Scientist: The target is a helix-turn-helix DNA binding domain protein from unclassified Caudoviricetes.

Target sequence: MDGCRPSCGVITGNQIRAARHLAGIDQVDLAKGSGLSVNTIRNLEAKGFGVASLRKSTIDKVREYFKSIDVFFTCDTRGYVGVCVSRRATDTPRTDTTACNRL

Starting nanobody, numbered sequentially like the target: EVQLVESGGGVVQPGGSLRLSCVASRIDYRISAAAWYRQTPGNQRDWLATISTSGDTAYADSVKGRFTVSRDNAKNTVYLQMNSLRPEDTALYYCRDILNGYWGQGTLVTVSS

Folding the sequences together gives this model.
């Protein structure tokens, strides 16, 4: 799991939008799953590459929901950000143990 | 190709319990992160609970504390334990494989006195 671990502390609006599309869920699903209103989800995603929210409680709710569906936010020391999912749980067994890698 | 199959629905009195199960039709298919939804006539499916392949869970407020999602990866089966059932829990219950986008056909739960 080392290559697909929690983000560096901040999550952008576009990371949330990308994670939602990677998981194949809509904004209503994300709102219900995170315990936030649909308006809140829209506002988070509307930040684009900006920080989605400075409120830790809001970001934690989003992060915990995505964790419950095997979707993780990623970053590196240069500030590059992304999302990932482990395909091991959804495909035939792989020959290596690497969960996911930065692209 | 892959069909999810729910079972365990039925008629139960208020305050009662049921356990739903979800399996895949193919033995070589592994269910990914799974979710339970329910639907009443004329309404969209409502998300209830999600479980990751490693067992992390999330619940809708309406069922938190009463419903428990679990999985047995050795049996490739996902469960929904429903306790303290209420008449408003009457619905068609669906299992979803979230990451691969498969749905089951649903199992009916009726809660009535």
């Amino acid at each position: 799991m080392d290559g697909c671990r929690p983000s560096c502390g901040v999550i952008t609006g576009n990371q949330i939008r990308a994670a939602r599309h990677l998981a194949g869920i809509d904004q209503v699903d994300l709102a219900k799953g995170s315990g936030l209103s649909v308006n809140t989800i829209r506002n988070l995603e509307a930040k684009g590459f900006g920080v989605a929210s400075l409120r830790k409680s809001t970001i934690d709710k989003v992060r915990e929901y995505f964790k419950s569906i095997d979707v993780f936010f990623t970053c590196d020391t240069r500030g590059y950000v992304g999302v990932c999912v482990s395909r091991r749980a959804t495909d035939t067994p792989r020959t290596d143990t690497t969960a996911c890698n930065r692209l | 190709e892959v069909q999810l199959v729910e079972s365990g629905g039925g008629v139960v009195q208020p305050g009662g319990s049921l356990r739903l199960s979800c399996v895949a039709s193919r033995i070589d298919y592994r269910i990914s992160a799974a979710a339970w939804y329910r639907q009443t006539p004329g309404n969209q499916r409502d998300w209830l609970a999600t479980i990751s392949t490693s067992g992390d869970t999330a619940y809708a407020d309406s069922v938190k504390g009463r419903f428990t999602v679990s999985r047995d990866n050795a049996k490739n089966t996902v469960y929904l334990q429903m306790n303290s059932l209420r008449p408003e829990d009457t619905a068609l219950y669906y299992c979803r494989d979230i990451l691969n986008g498969y749905w089951g056909q649903g199992t009916l739960v009726t809660v009535s006195s």

None of these binders has been made or assayed, so all structures and outcomes are predictions.

What does T57G/L99T do to the nanobody?

Colleague: It is predicted to destabilize the complex severely. Binder T57, in CDR2, only grazes target S68, while L99, in CDR3, rests against target A23 and V85. The variant has no reliable pose, so its contacts are unknown. Threonine may cover that nonpolar patch poorly, or glycine may loosen CDR2.

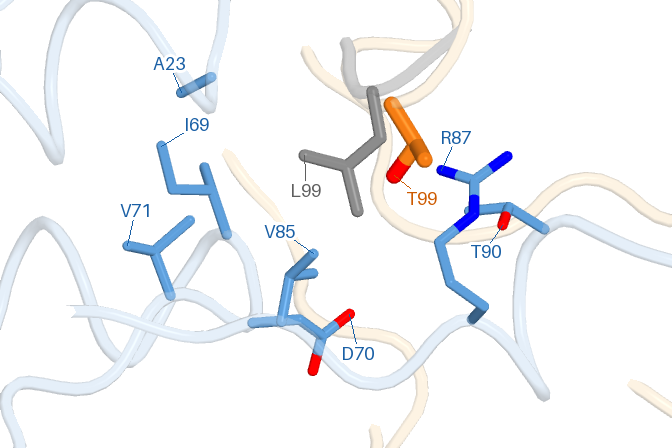
L99T overlaid on the parent's pose near target A23 and V85, with the old side chain gray, the new one orange and target residues blue. Dashes in these pictures mark polar contacts in a single prediction; the discussion ignores those that don't recur across predictions.

Scientist: What about T50N/I98V, again on the starting design?

Colleague: That design is superior by the score and becomes the parent. In CDR2, T50 lies against S68 and I69 of a target helix. Asparagine keeps those contacts and adds hydrogen bonds to target Y65 and S68. In CDR3, the smaller V98 still meets I69, although binder L99 loses A23. The new hydrogen bonds plausibly explain the gain, but neither mutation is seen alone.

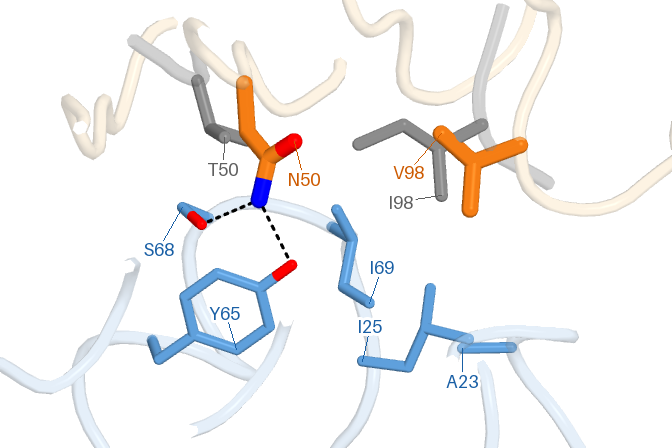
T50N/I98V with target A23, Y65, S68 and I69.

Scientist: How does S52R/L99Q compare with this parent?

Colleague: It is far inferior by the score, with no dependable binding mode. Binder S52, in CDR2, sits against target S68, and their backbones share a hydrogen bond. Arginine may not fit so close in, and glutamine puts a polar group where L99 covers target V85.

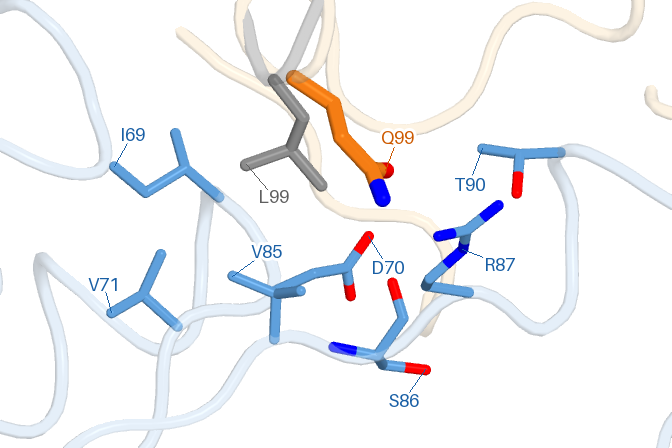
L99Q overlaid on the parent's pose near target I69 and V85.

Scientist: And D56W/A58S, both in CDR2?

Colleague: The pair is predicted to be damaging. Binder D56 lies against target K67, and tryptophan keeps that contact while reaching S68. S58 brushes target Y65 and S68, as alanine does, plus G33. The added contact brings no benefit, perhaps because a negative charge beside the lysine is gone.

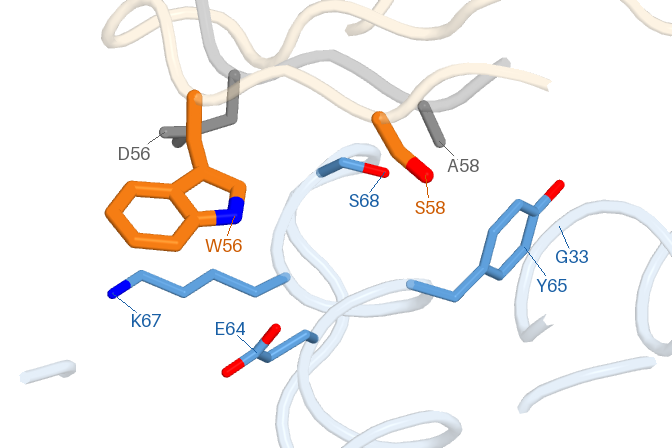
D56W/A58S with target G33, Y65, K67 and S68.

Scientist: What happens with N50S/S52R?

Colleague: The model predicts a strongly destabilized complex and settles on no pose. Serine may be too short for the hydrogen bonds that N50 makes to target Y65 and S68. Arginine again replaces the closely fitted S52, which casts suspicion on it without isolating it.

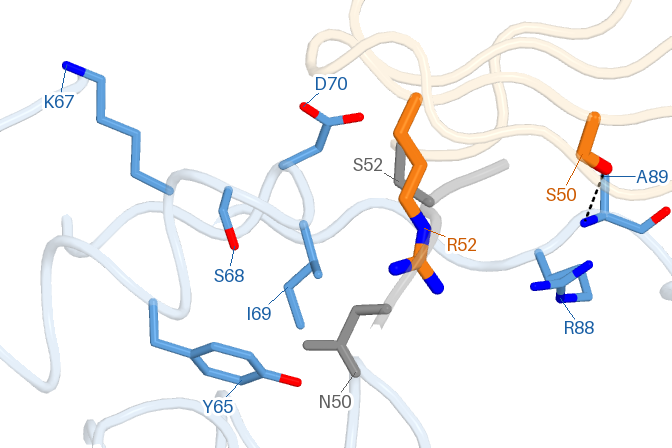
N50S/S52R with target Y65, S68, I69 and D70.

Scientist: Suppose the mutations are N50D/T57R.

Colleague: They are predicted to be very damaging, and the binder cannot be placed with confidence. Aspartate has nearly the shape of N50, but it is charged and lacks the amide's hydrogen bond donor, which may matter beside target Y65 and S68. Arginine also adds bulk and charge where T57 only skims S68.

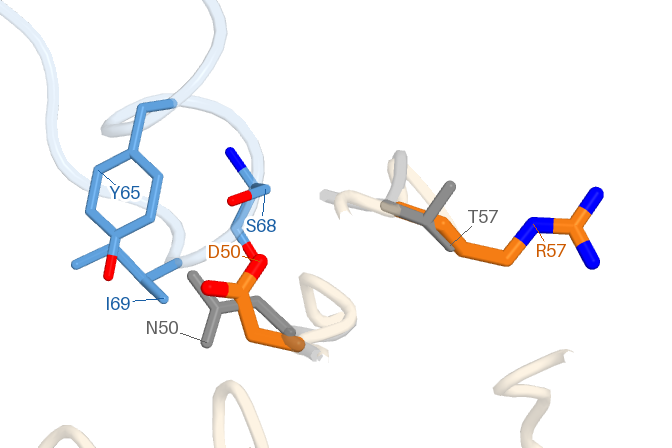
N50D/T57R overlaid on the parent's pose near target Y65, S68 and I69.

Scientist: How does S54R/L99H fare?

Colleague: It is predicted to stabilize the complex, and both mutations pass into the new parent. Binder S54, in CDR2, has no lasting target contact, whereas arginine lightly touches D70, F72 and P93. H99 keeps leucine's contact with target V85 and adds a hydrogen bond to the I69 backbone. A ring that both packs and hydrogen bonds seems suited to this spot, though R54 may contribute too.

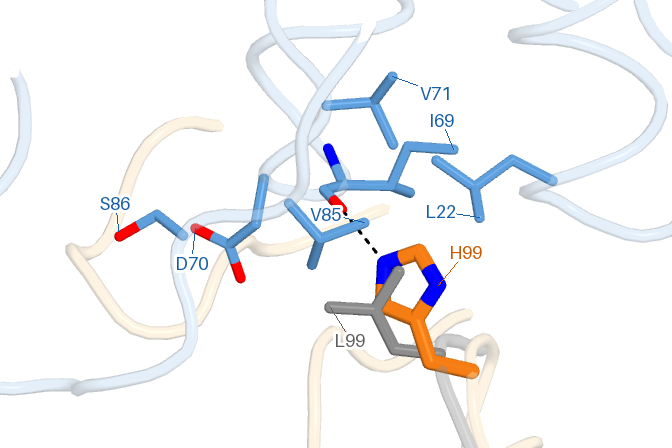
L99H with target I69, D70, V71 and V85.

Scientist: What comes of T53I/D56Y on that parent?

Colleague: By the score, it is inferior. Binder T53, in CDR2, hydrogen bonds to target loop residue D70 through both backbone and side chain, and also touches A89. Isoleucine has no hydroxyl, so it keeps the backbone bond but loses the side-chain bond, along with A89. Tyrosine still lies against target K67 but cannot make the salt bridge that D56 forms in this parent. Either polar loss could be responsible.

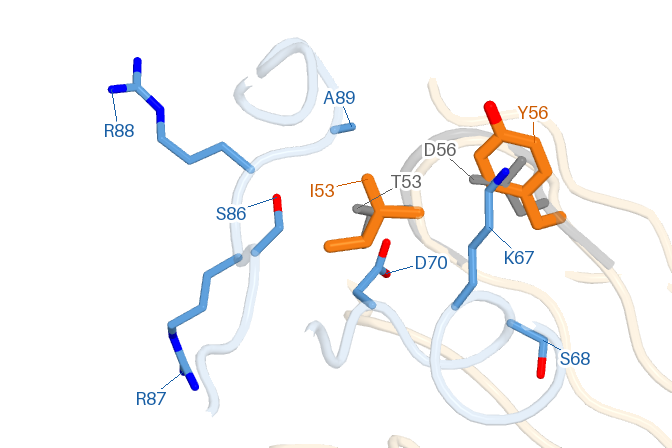
T53I/D56Y with target K67, D70 and A89.

Scientist: And I51V/T53F?

Colleague: This design is predicted to destabilize the complex. At CDR2 position 51, isoleucine and valine both just brush target S68. F53 keeps the backbone bond to target D70 and the contact with A89, but gives up the side-chain bond and the packing against D70. The missing hydroxyl is the likelier cause, as it is also absent with isoleucine at 53.

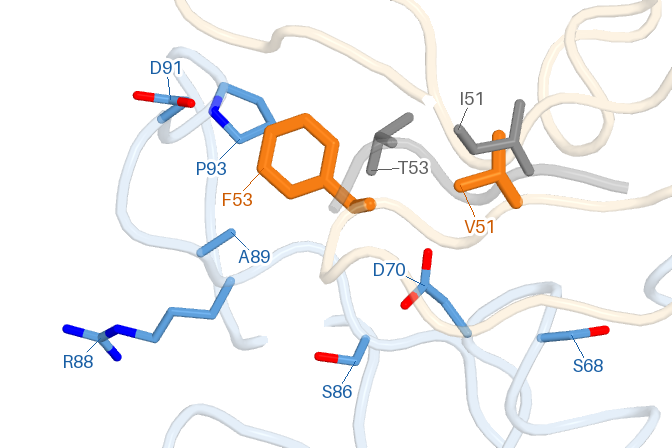
I51V/T53F with target S68, D70 and A89.

Scientist: Where does S52V/V98L land?

Colleague: It comes out far inferior by the score, without a trustworthy pose. Branched valine may crowd the backbone pairing of binder S52 with target S68. Leucine is also larger than V98 and differently shaped, so it could sit poorly on target I69.

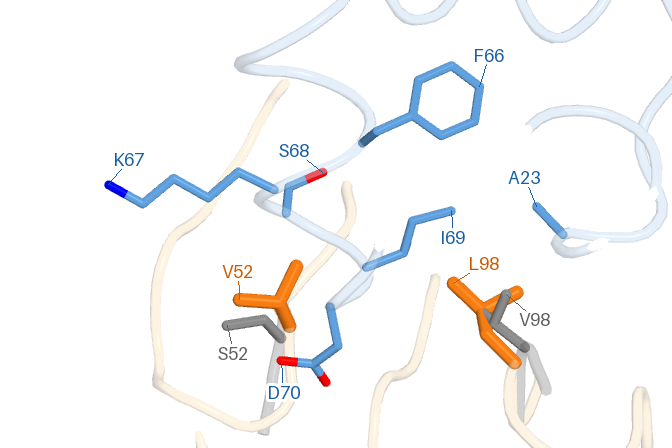
S52V/V98L overlaid on the parent's pose near target S68 and I69.

Scientist: What is the prediction for A33F/T53G?

Colleague: Severe damage to the complex, with no clear docking position. Binder A33, in CDR1, sets its methyl group against target I69, where a phenyl ring may have no room. Glycine removes the T53 hydroxyl that bonds to target D70 and may make CDR2 more flexible.

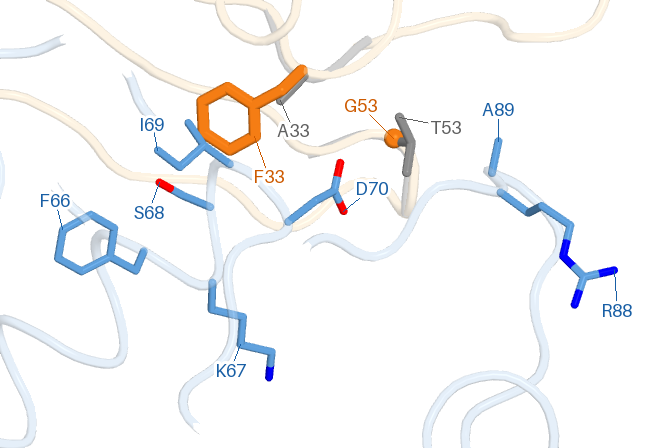
A33F/T53G overlaid on the parent's pose near target I69, D70 and A89.

Scientist: How about N50Y/R54F?

Colleague: Strong destabilization is predicted, and the placement becomes uncertain. Tyrosine is probably too large for the space where binder N50 bonds to target Y65 and S68. Phenylalanine also removes the charge of R54 near target D70, although that contact is faint.

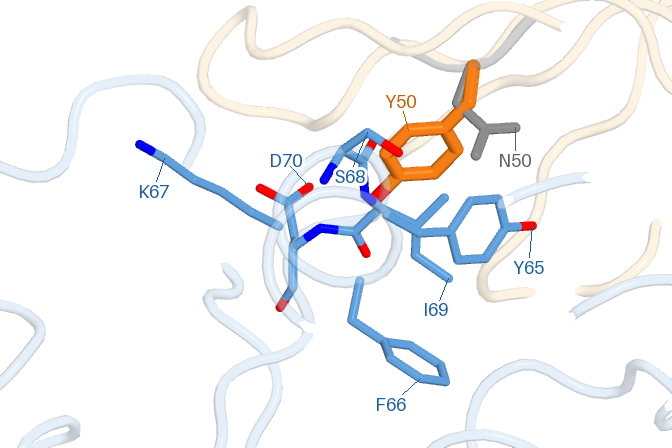
N50Y overlaid on the parent's pose near target Y65, S68 and I69.

Scientist: What does S52E/V98I give?

Colleague: A design far inferior by the score, with no convincing pose. Glutamate brings length and negative charge to the close fit with target S68, not far from the acidic D70. Isoleucine at 98 already packs against target I69 in the starting design, so S52E is the stronger suspect.

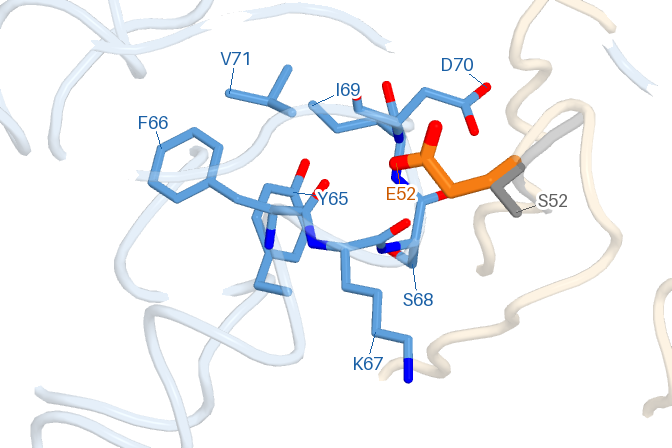
S52E overlaid on the parent's pose near target S68, I69 and D70.

Scientist: And A33I/D56S?

Colleague: That combination is predicted to be highly damaging and yields no stable placement. Serine cannot keep the D56 salt bridge to target K67, and isoleucine adds bulk where A33 meets target I69. Since designs with tryptophan or tyrosine at 56 still dock, crowding at 33 may be the larger problem.

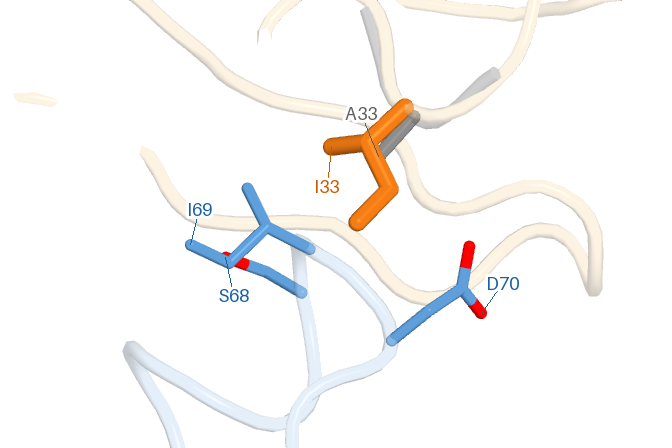
A33I overlaid on the parent's pose near target S68, I69 and D70.

Scientist: What follows from S52T/H99L?

Colleague: The complex is predicted to be greatly destabilized, and no pose is well supported. Leucine cannot make the H99 side-chain bond to the backbone of target I69, but earlier parents dock with leucine there. This suggests that even threonine's extra methyl group may be too much at 52, against target S68.

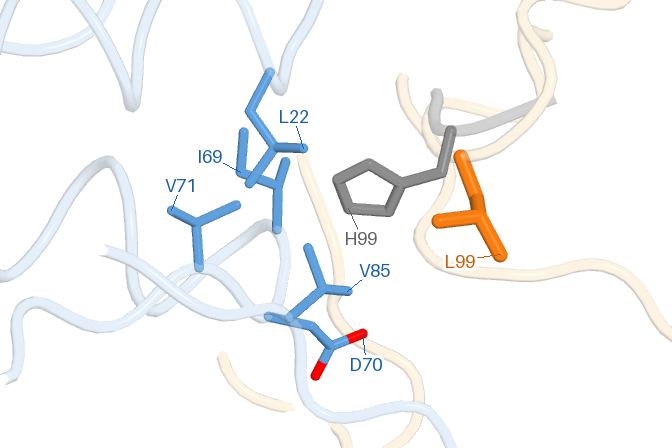
H99L overlaid on the parent's pose near target I69 and V85.

Scientist: How does D28G/V98I turn out?

Colleague: It is predicted to be advantageous and is carried forward as the parent. Restored I98 keeps valine's contact with target I69 and also reaches A23. Nearby in CDR3, binder R96 gains hydrogen bonds to the backbones of target A23 and G24, which suggests better seating of the loop. Position 28, in CDR1, has no persistent target contact as aspartate or glycine, so contacts cannot explain any part it plays.

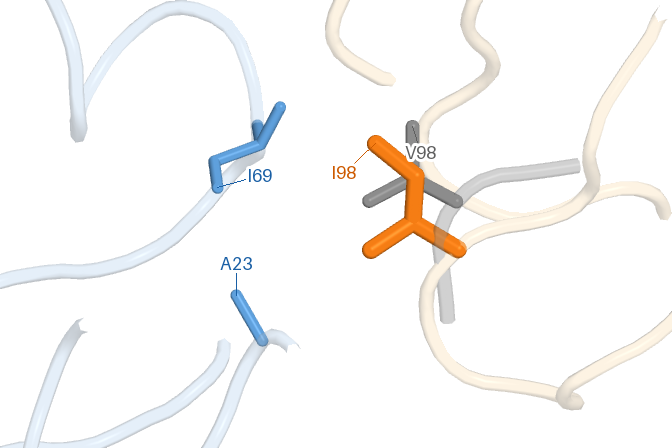
V98I with target A23 and I69.

Scientist: What about D56R/N100I?

Colleague: It is far inferior by the score. The binder shifts, and R56 trades aspartate's salt bridge with target K67 for one with E64, while placing its positive charge close to K67. In CDR3, N100 hydrogen bonds to target R87, but isoleucine finds no steady partner. Binder I98 gains V85 yet loses A23, and the bonds from R96 to A23 and from H99 to I69 disappear. Charge repulsion and the lost R87 bond could both drive the shift.

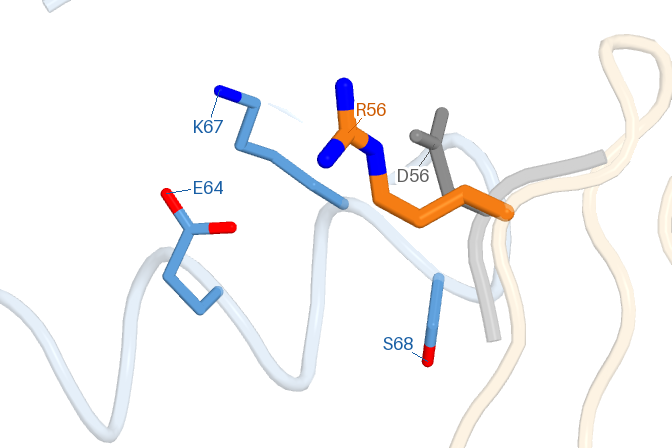
D56R with target E64, K67 and S68.

Scientist: Which design is best overall?

Colleague: The parent that emerges from D28G/V98I. It differs from the start by D28G/T50N/S54R/L99H and is far superior to it by the score, although its predicted interface has only moderate confidence.

Its sequence is: EVQLVESGGGVVQPGGSLRLSCVASRIGYRISAAAWYRQTPGNQRDWLANISTRGDTAYADSVKGRFTVSRDNAKNTVYLQMNSLRPEDTALYYCRDIHNGYWGQGTLVTVSS

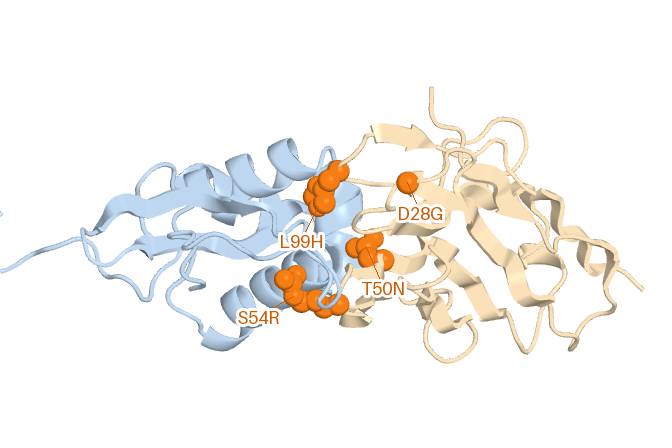
The whole final complex, with the target pale blue, the binder pale orange and side chains that differ from the start as orange spheres.

Scientist: What does this target want from a binder?

Colleague: The predictions favor a close, largely polar fit along target Y65 to D70, though paired mutations make each preference an inference. In binder CDR2, that means an amide at 50 for Y65 and S68, a small serine at 52 for backbone pairing with S68, a hydroxyl at 53 for D70 and an acid at 56 for K67. Binder R54 hydrogen bonds to target S86 in the final model.

Around target I69, they favor a small alanine at binder 33, isoleucine at 98 to reach A23 as well, and histidine at 99 to cover A23 and V85 while bonding to the I69 backbone. Binder R96 holds the backbone of target A23 and G24, and N100 bonds to target R87. In the binder's framework, D46 pairs with target K32 and W47 lies against D29, K32, G33 and Y65, though neither is varied.

The predictions disfavor added bulk at binder 33 or 52, replacing N50, losing the hydroxyl at 53, and removing or reversing the negative charge that faces target K67.